# Mutating a minibinder against a DUF3024 protein

The surface covered by this minibinder is a stretch of strands and loops rich in aromatic and methionine side chains, with backbone groups available for hydrogen bonding. It belongs to a DUF3024 domain-containing protein from Flavobacteriaceae. All structures and binding outcomes here are computed; none is measured.

Target sequence: MQIDLVSKLTHDYLASRLAPNQKKEDQNIFFTYENQTLEIYSIMEGFDGTSVKFPNAKAKRIKSKGIWKVYCMGQSMKWELYKPHSEVKDINEFLKLIDKDKYTMFWS

Starting binder: GVFIEFDYKVLSGREYTLAEMIDEVVRQINKLERHIGVGDQHLEQMIESGKSSDKTIENAIEELRRMRAELADLKAKLKALQKMFNQ

This is the structural model for those sequences.
């Protein structure tokens, strides 16, 4: 099956975040890519032992400008522009930016 | 936290700049704010569902209270460091 480039690059990146000997079934970071919007989220244990979604990062493609806007999630639980670096030219730049996570705004 | 000892010594204080200490506290605040946000949303969902016991709800409320107290402590620490940095 043909997978779009955004999904392939994101999948490969998330696979690379697994510890060297961590099993694939233990992966707790996922993504969706639809409507020109990439969202990355984690599954965490909630107060009652159930699974809850932890929104990590978002990239929204702006075709007219040839860029992606970068968003992070704060206490408000609303997507906010990532002010330190709100625009990237492609998904590789986005993935590098969130991997560095200079200000601990994307990962737990 | 209950007590904010001068944790700056744990960072080997003499060798760390005020700017580096500020950056670390900002990172801790950012992390905690995200966890509080997710926790608030989950508590709301637990209450709306009605499936959780009163004790489970009470424990969640107390944990969120603890997290908010820690956040307040971190913000106070940040303000103090910023004042020192600005002379």
């Amino acid at each position: 099956m043909q997978i779009d480039l955004v999904s392939k690059l994101t999948h490969d990146y998330l696979a690379s975040r697994l510890a060297p000997n961590q099993k694939k079934e233990d992966q707790n970071i996922f993504f969706t890519y639809e409507n020109q919007t990439l969202e990355i989220y984690s599954i965490m244990e909630g107060f009652d032992g159930t699974s809850v979604k932890f929104p990590n990062a978002k990239a929204k493609r702006i075709k007219s400008k040839g860029i992606w806007k970068v968003y992070c999630m704060g206490q408000s639980m609303k997507w906010e522009l990532y002010k330190p670096h709100s625009e990237v030219k492609d998904i590789n730049e986005f993935l590098k930016l969130i991997d560095k996570d200079k200000y601990t705004m994307f990962w737990s | 936290g209950v007590f904010i000892e001068f944790d700056y010594k744990v960072l080997s204080g003499r060798e760390y700049t005020l700017a580096e200490m500020i950056d670390e506290v900002v990172r801790q605040i950012n992390k905690l704010e995200r966890h509080i946000g997710v926790g608030d949303q989950h508590l709301e969902q637990m209450i709306e569902s009605g499936k959780s016991s009163d004790k489970t709800i009470e424990n969640a409320i107390e944990e969120l209270r603890r997290m908010r107290a820690e956040l307040a402590d971190l913000k106070a620490k940040l303000k103090a460091l910023q004042k020192m940095f600005n002379q």

On the binder's first helix, Arg27, Asn30, Lys31 and Arg34 meet the target's C-terminal loop, Tyr103 to Ser108, while His35 and Val38 lie against target Phe54. Both binder helices contact target Phe47. Each design is built from and compared with the reference, the best binder so far.

## Design 1: L64I

Binder Leu64, on the second helix, rests against target Phe47. According to the prediction, the L64I variant binds about as well as the reference, which stays unchanged. Isoleucine still meets the ring, suggesting that either branching pattern supplies suitable nonpolar surface.

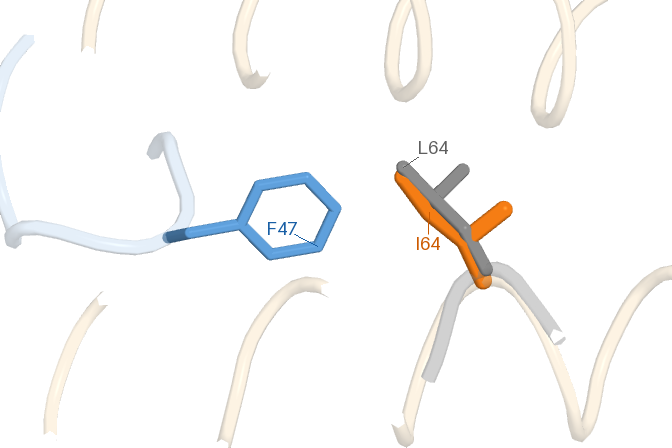
L64I beside target Phe47, with the old side chain in gray, the new one in orange and target residues in blue. The close-ups each come from a single predicted structure, whose polar contacts are dashed; only those that persist from model to model count as bonds in the text.

## Design 2: E62A

Binder Glu62, on the second helix, has no consistent target contact. Following E62A, the binder is predicted to bind about as strongly as before. Alanine makes no lasting contact either, so the charge seems dispensable. The reference keeps Glu62.

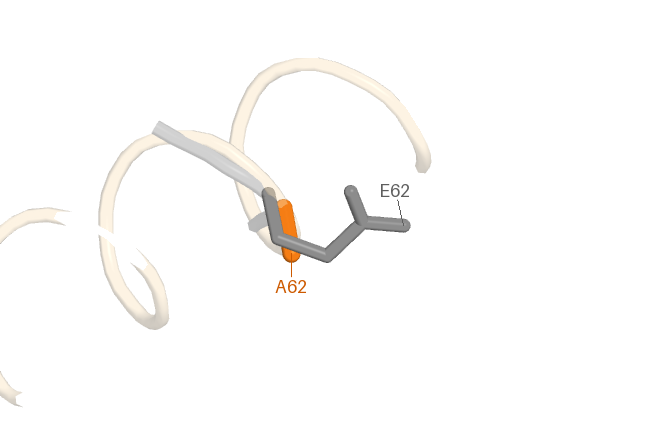
E62A, with no target residue near enough to draw.

## Design 3: K9S+N59D+Q82L

Lys9 lies in the binder's N-terminal loop, and Asn59 and Gln82 in its second helix; none steadily touches the target. As a variant of the reference, K9S+N59D+Q82L is a stronger predicted binder, and it becomes the new reference.

The new residues also stay off the interface, but binder Phe3 now settles against target Tyr82, Pro84 and Tyr103. A repositioned loop may explain the gain, though no single mutation can be credited.

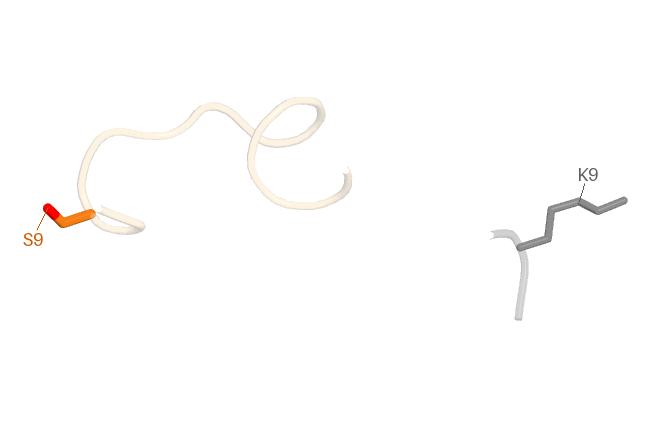
K9S, with the old binder overlaid on the new pose and no target residue close enough to show.

## Design 4: R27L+N30I+E63A

Binder Arg27 lies against target Tyr103 and Thr104, binder Asn30 hydrogen-bonds to the Tyr103 backbone and touches Met105, and binder Glu63 meets target Phe47. Once R27L+N30I+E63A is in the sequence, predicted affinity is far lower, and the set is dropped.

The binder can no longer be placed reliably. Isoleucine's side chain cannot reproduce asparagine's hydrogen bond, a plausible cause that this combination does not isolate.

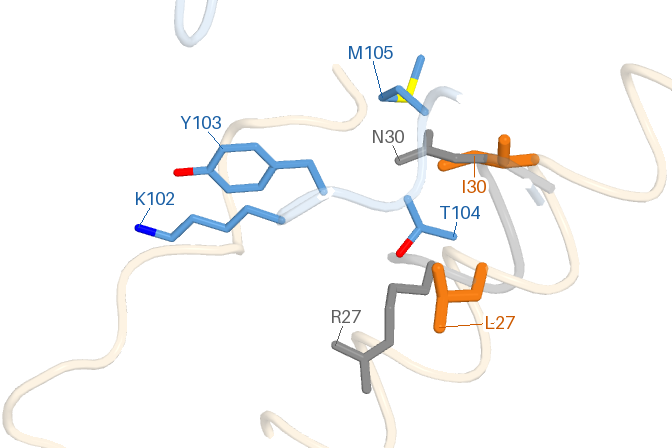
N30I and R27L with target Lys102, Tyr103, Thr104 and Met105.

## Design 5: V26S

Binder Val26, on the first helix, only grazes target Tyr103. The modelled effect of V26S is a looser hold, so valine stays.

Serine has no steady target contact, and binder Phe3 loses its packing with target Tyr82, Pro84 and Tyr103. Valine's nonpolar bulk may support the loop in a way that small, polar serine cannot.

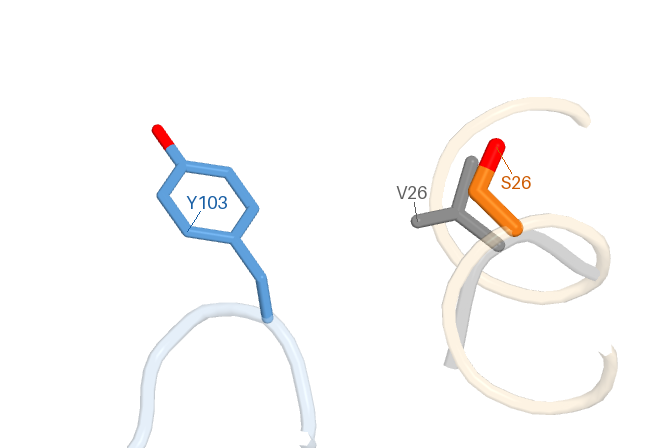
V26S beside target Tyr103.

## Design 6: G13P

Binder Gly13 sits early in the first helix, without a stable target contact. The G13P variant is predicted to bind better than the reference and replaces it.

Proline also stays off the target, but binder Phe3 adds target Lys83, and binder Lys31 reaches target Thr104, while binder Arg34 and His35 give up some packing. Proline restricts the backbone far more than glycine, and may steady the junction between loop and helix.

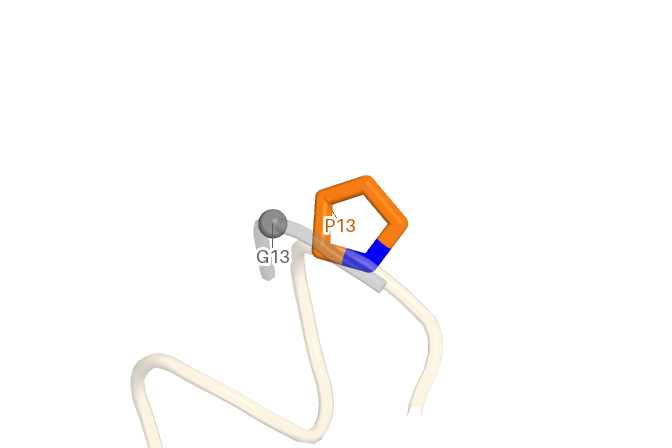
G13P, with no target residue within drawing distance.

## Design 7: N30M+R34F+G37H

Binder Asn30 hydrogen-bonds to the target backbone at Tyr103. Binder Arg34 does so at Thr104 and Trp107, also touching Phe54 and Met105, while binder Gly37 skims target Gln75 and Met77. Following N30M+R34F+G37H, computed binding is far weaker, and the reference stands.

No dependable bound arrangement emerges. Methionine and phenylalanine lack the original hydrogen-bond donors, and histidine may crowd the interface, but their effects cannot be separated.

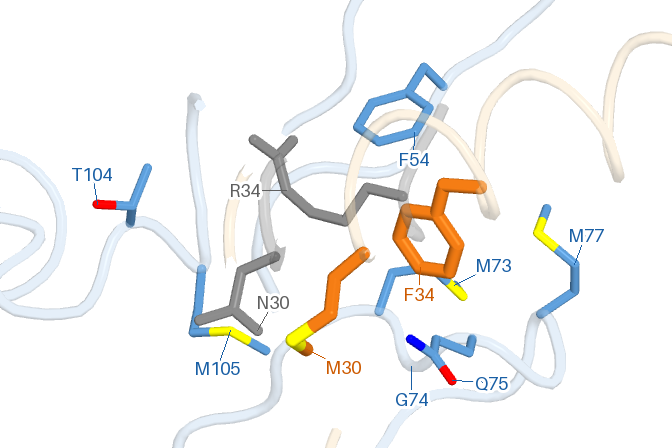
R34F and N30M amid target residues including Phe54, Met73, Thr104 and Met105.

## Design 8: F3L

Phe3, in the binder's loop, nestles among target Tyr82, Lys83, Pro84, Tyr103 and Met105. As a variant of the reference, F3L is a far weaker predicted binder and is discarded.

Leucine retains Pro84, Tyr103 and Met105 but misses Tyr82 and Lys83. The backbone hydrogen bond from binder Ile4 to target Tyr103 also disappears. Hydrophobicity alone appears insufficient: a broad, flat ring probably fits these proline and tyrosine surfaces better and holds the neighbouring backbone in place.

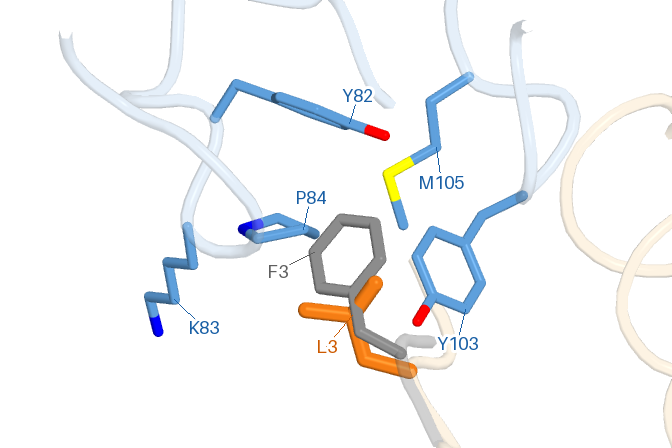
F3L with target Tyr82, Lys83, Pro84, Tyr103 and Met105.

## Design 9: F3L+E33H+I36L

Binder Phe3 occupies the patch around target Pro84. On the first helix, binder Glu33 brushes target Gly74 and Gln75, and binder Ile36 rests on Gln75. With F3L+E33H+I36L in the sequence, affinity is expected to be far lower, so none is kept.

His33 and Leu36 both contact Gln75, but Leu3 again misses target Tyr82 and Lys83, and binder Ile4 loses its hydrogen bond. F3L alone could account for a large loss, and the helix mutations do not rescue it.

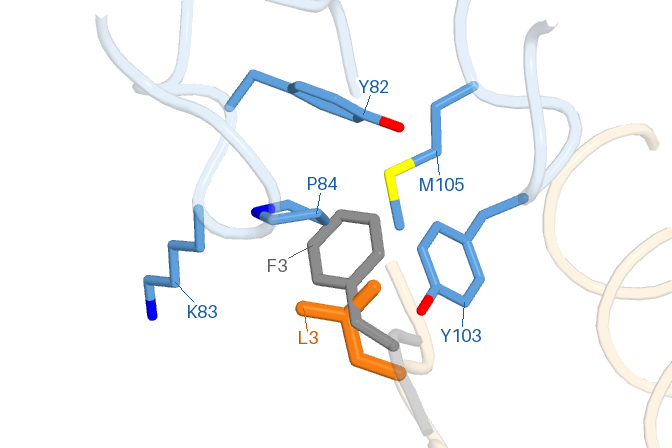
F3L in the combined design, beside target Tyr82, Lys83, Pro84, Tyr103 and Met105.

## Design 10: F3Q+E5I+L64R

Near Phe3 and its patch, binder Glu5 forms a salt bridge with target Lys102 and a hydrogen bond to Tyr103. Binder Leu64 contacts target Phe47. The predicted effect of F3Q+E5I+L64R is a much looser hold, and the reference is retained.

Gln3 keeps target Lys83, Pro84 and Met105 but loses the tyrosines. Ile5 merely grazes Tyr103, with no salt bridge, and Arg64 leaves Phe47. Lost aromatic packing and lost charge pairing may both contribute.

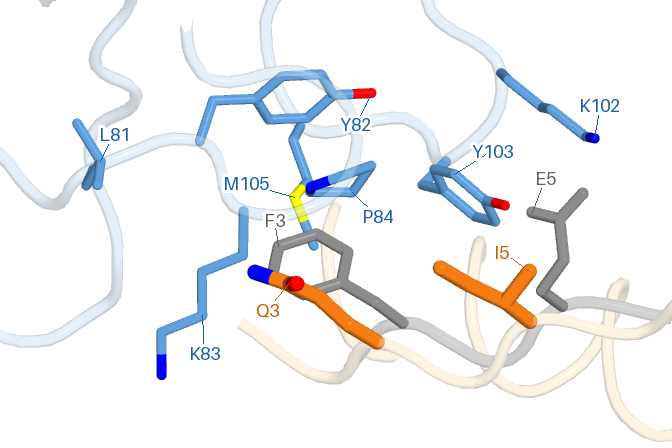
F3Q and E5I with target residues including Tyr82, Pro84, Lys102 and Tyr103.

## Design 11: R34Y

Binder Arg34 lies against target Phe54 and Met105 and hydrogen-bonds to the backbone of Thr104 and Trp107. According to the prediction, R34Y binds worse than the reference, so arginine remains.

Tyrosine touches target Phe54, Pro55, Met73, Met77 and Ser108, and hydrogen-bonds to the Pro55 backbone. This new packing apparently cannot replace arginine's bridging of the C-terminal loop, a task suited to its long chain and multiple donors.

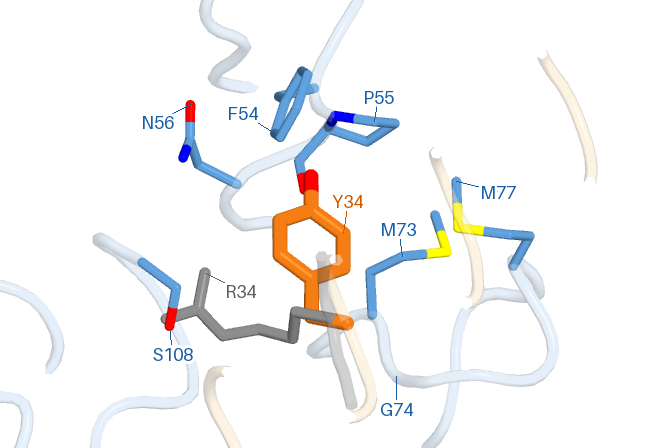
R34Y with target residues including Phe54, Pro55, Met73, Met77 and Ser108.

## Design 12: V38L

Binder Val38, on the first helix, contacts target Phe54 and Met77. Following V38L, modelled binding is about as strong as before, and the mutation is not adopted.

Leucine additionally reaches target Val52, while binder His35 loses Phe54. The larger side chain may simply redistribute the packing.

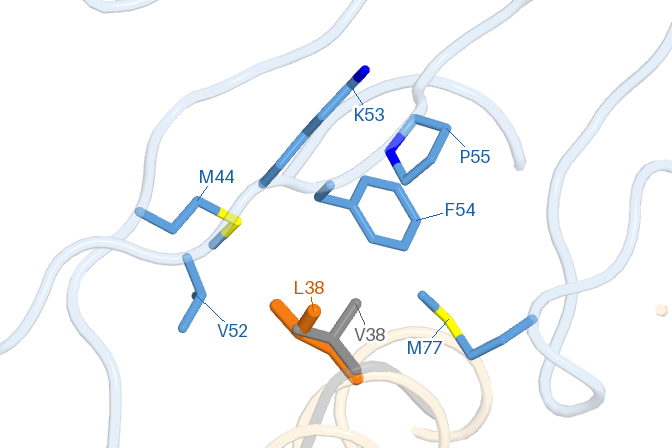
V38L with target residues including Val52, Phe54 and Met77.

## Design 13: L43F

Binder Leu43, on the first helix, makes only glancing contact with target Phe47. L43F is predicted to be about as effective a binder as the reference and is left out. Phenylalanine remains equally peripheral, so the rings seem poorly placed to pack together.

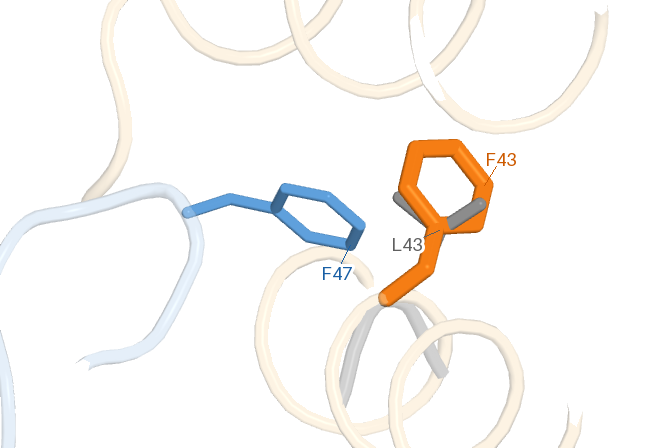
L43F near target Phe47.

## Design 14: E63K

Binder Glu63, on the second helix, lies against target Phe47. Once E63K is in the sequence, computed affinity is essentially unchanged, and Glu63 stays. Lysine preserves the contact, which probably depends on the side chain's carbon stem more than its charge.

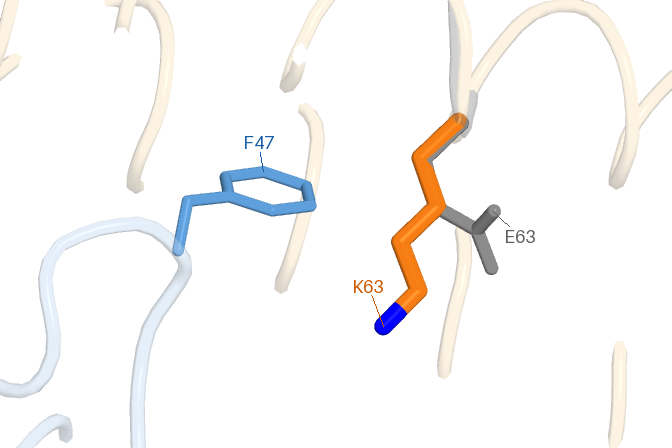
E63K beside target Phe47.

## Design 15: L64I

Binder Leu64 still contacts target Phe47, now in a reference carrying the mutations of designs 3 and 6. L64I leaves the predicted hold neither appreciably tighter nor looser and is not kept. Isoleucine again meets Phe47, suggesting the same tolerance in both backgrounds.

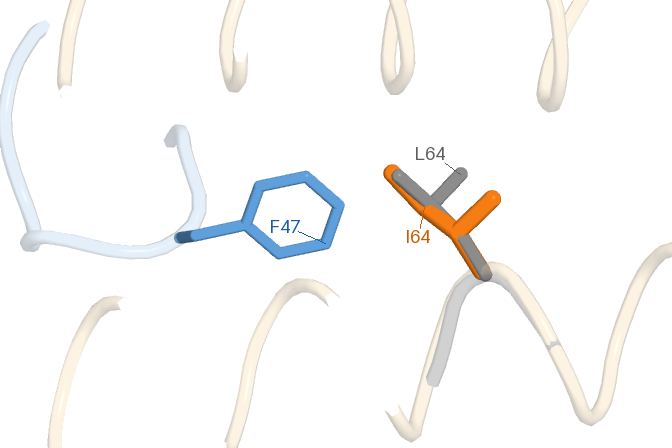
L64I next to target Phe47.

## Design 16: L64V

This mutation shortens binder Leu64 where it meets target Phe47. The L64V variant is predicted to bind much like the reference, which keeps leucine. Valine still reaches the ring, so exact size seems unimportant among these aliphatic residues.

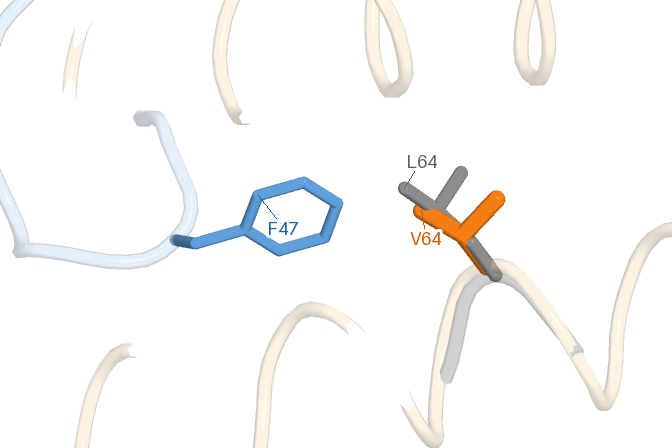
L64V next to target Phe47.

## Design 17: K31L

Binder Lys31, on the first helix, touches target Thr104 and hydrogen-bonds to the Ser108 backbone. Following K31L, binding is expected to stay about as strong, and lysine is retained.

Leucine lies against both target residues without the hydrogen bond. Either packing compensates, or that bond contributes little.

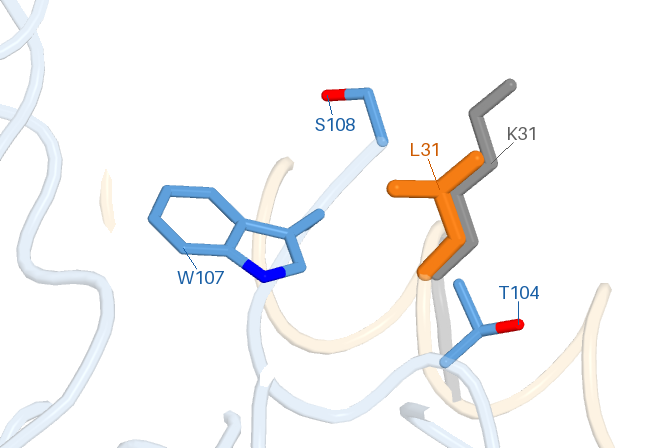
K31L with target Thr104, Trp107 and Ser108.

## Design 18: K83R

The binder's own Lys83, late in the second helix, has no persistent target contact. K83R is a comparably effective binder in the prediction and is not carried forward. Arginine preserves the charge and also stays off the interface, consistent with little effect.

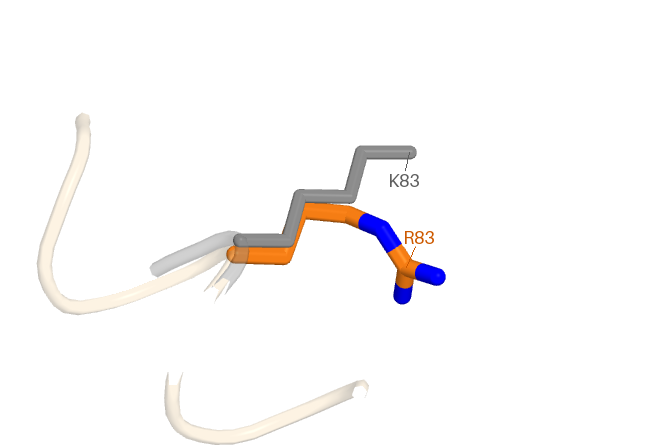
K83R, with no target residue close enough to appear.

## What this target wants from a binder

The best binder overall is design 6, carrying K9S+G13P+N59D+Q82L. It is predicted to bind far better than the start, with a confidently modelled interface, although none of its mutated residues steadily contacts the target.

Final binder: GVFIEFDYSVLSPREYTLAEMIDEVVRQINKLERHIGVGDQHLEQMIESGKSSDKTIEDAIEELRRMRAELADLKAKLKALLKMFNQ

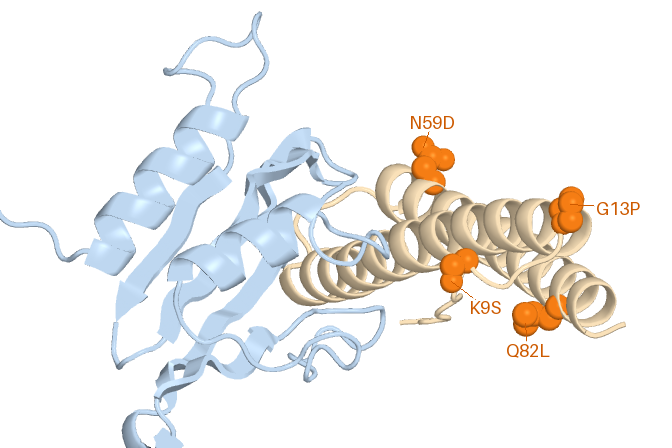
The final complex, with the target pale blue, the binder pale orange and side chains that differ from the start as orange spheres.

The predictions favor phenylalanine at binder position 3, against target Tyr82, Lys83, Pro84, Tyr103 and Met105, and arginine at 34, bonding to the backbone of the target's C-terminal loop. Binder Val26 and Pro13 appear to help indirectly, perhaps by positioning the N-terminal loop. The polar contacts of binder Glu5 and Asn30 also look worth preserving, though both are changed only in combinations.

Other binder positions are more forgiving: 38 accepts valine or leucine, 31 lysine or leucine, 63 either charge, and 64 leucine, isoleucine or valine. The predictions argue against replacing the ring at 3 with a smaller or polar side chain, putting serine at 26, or trading arginine's backbone hydrogen bonds at 34 for aromatic bulk.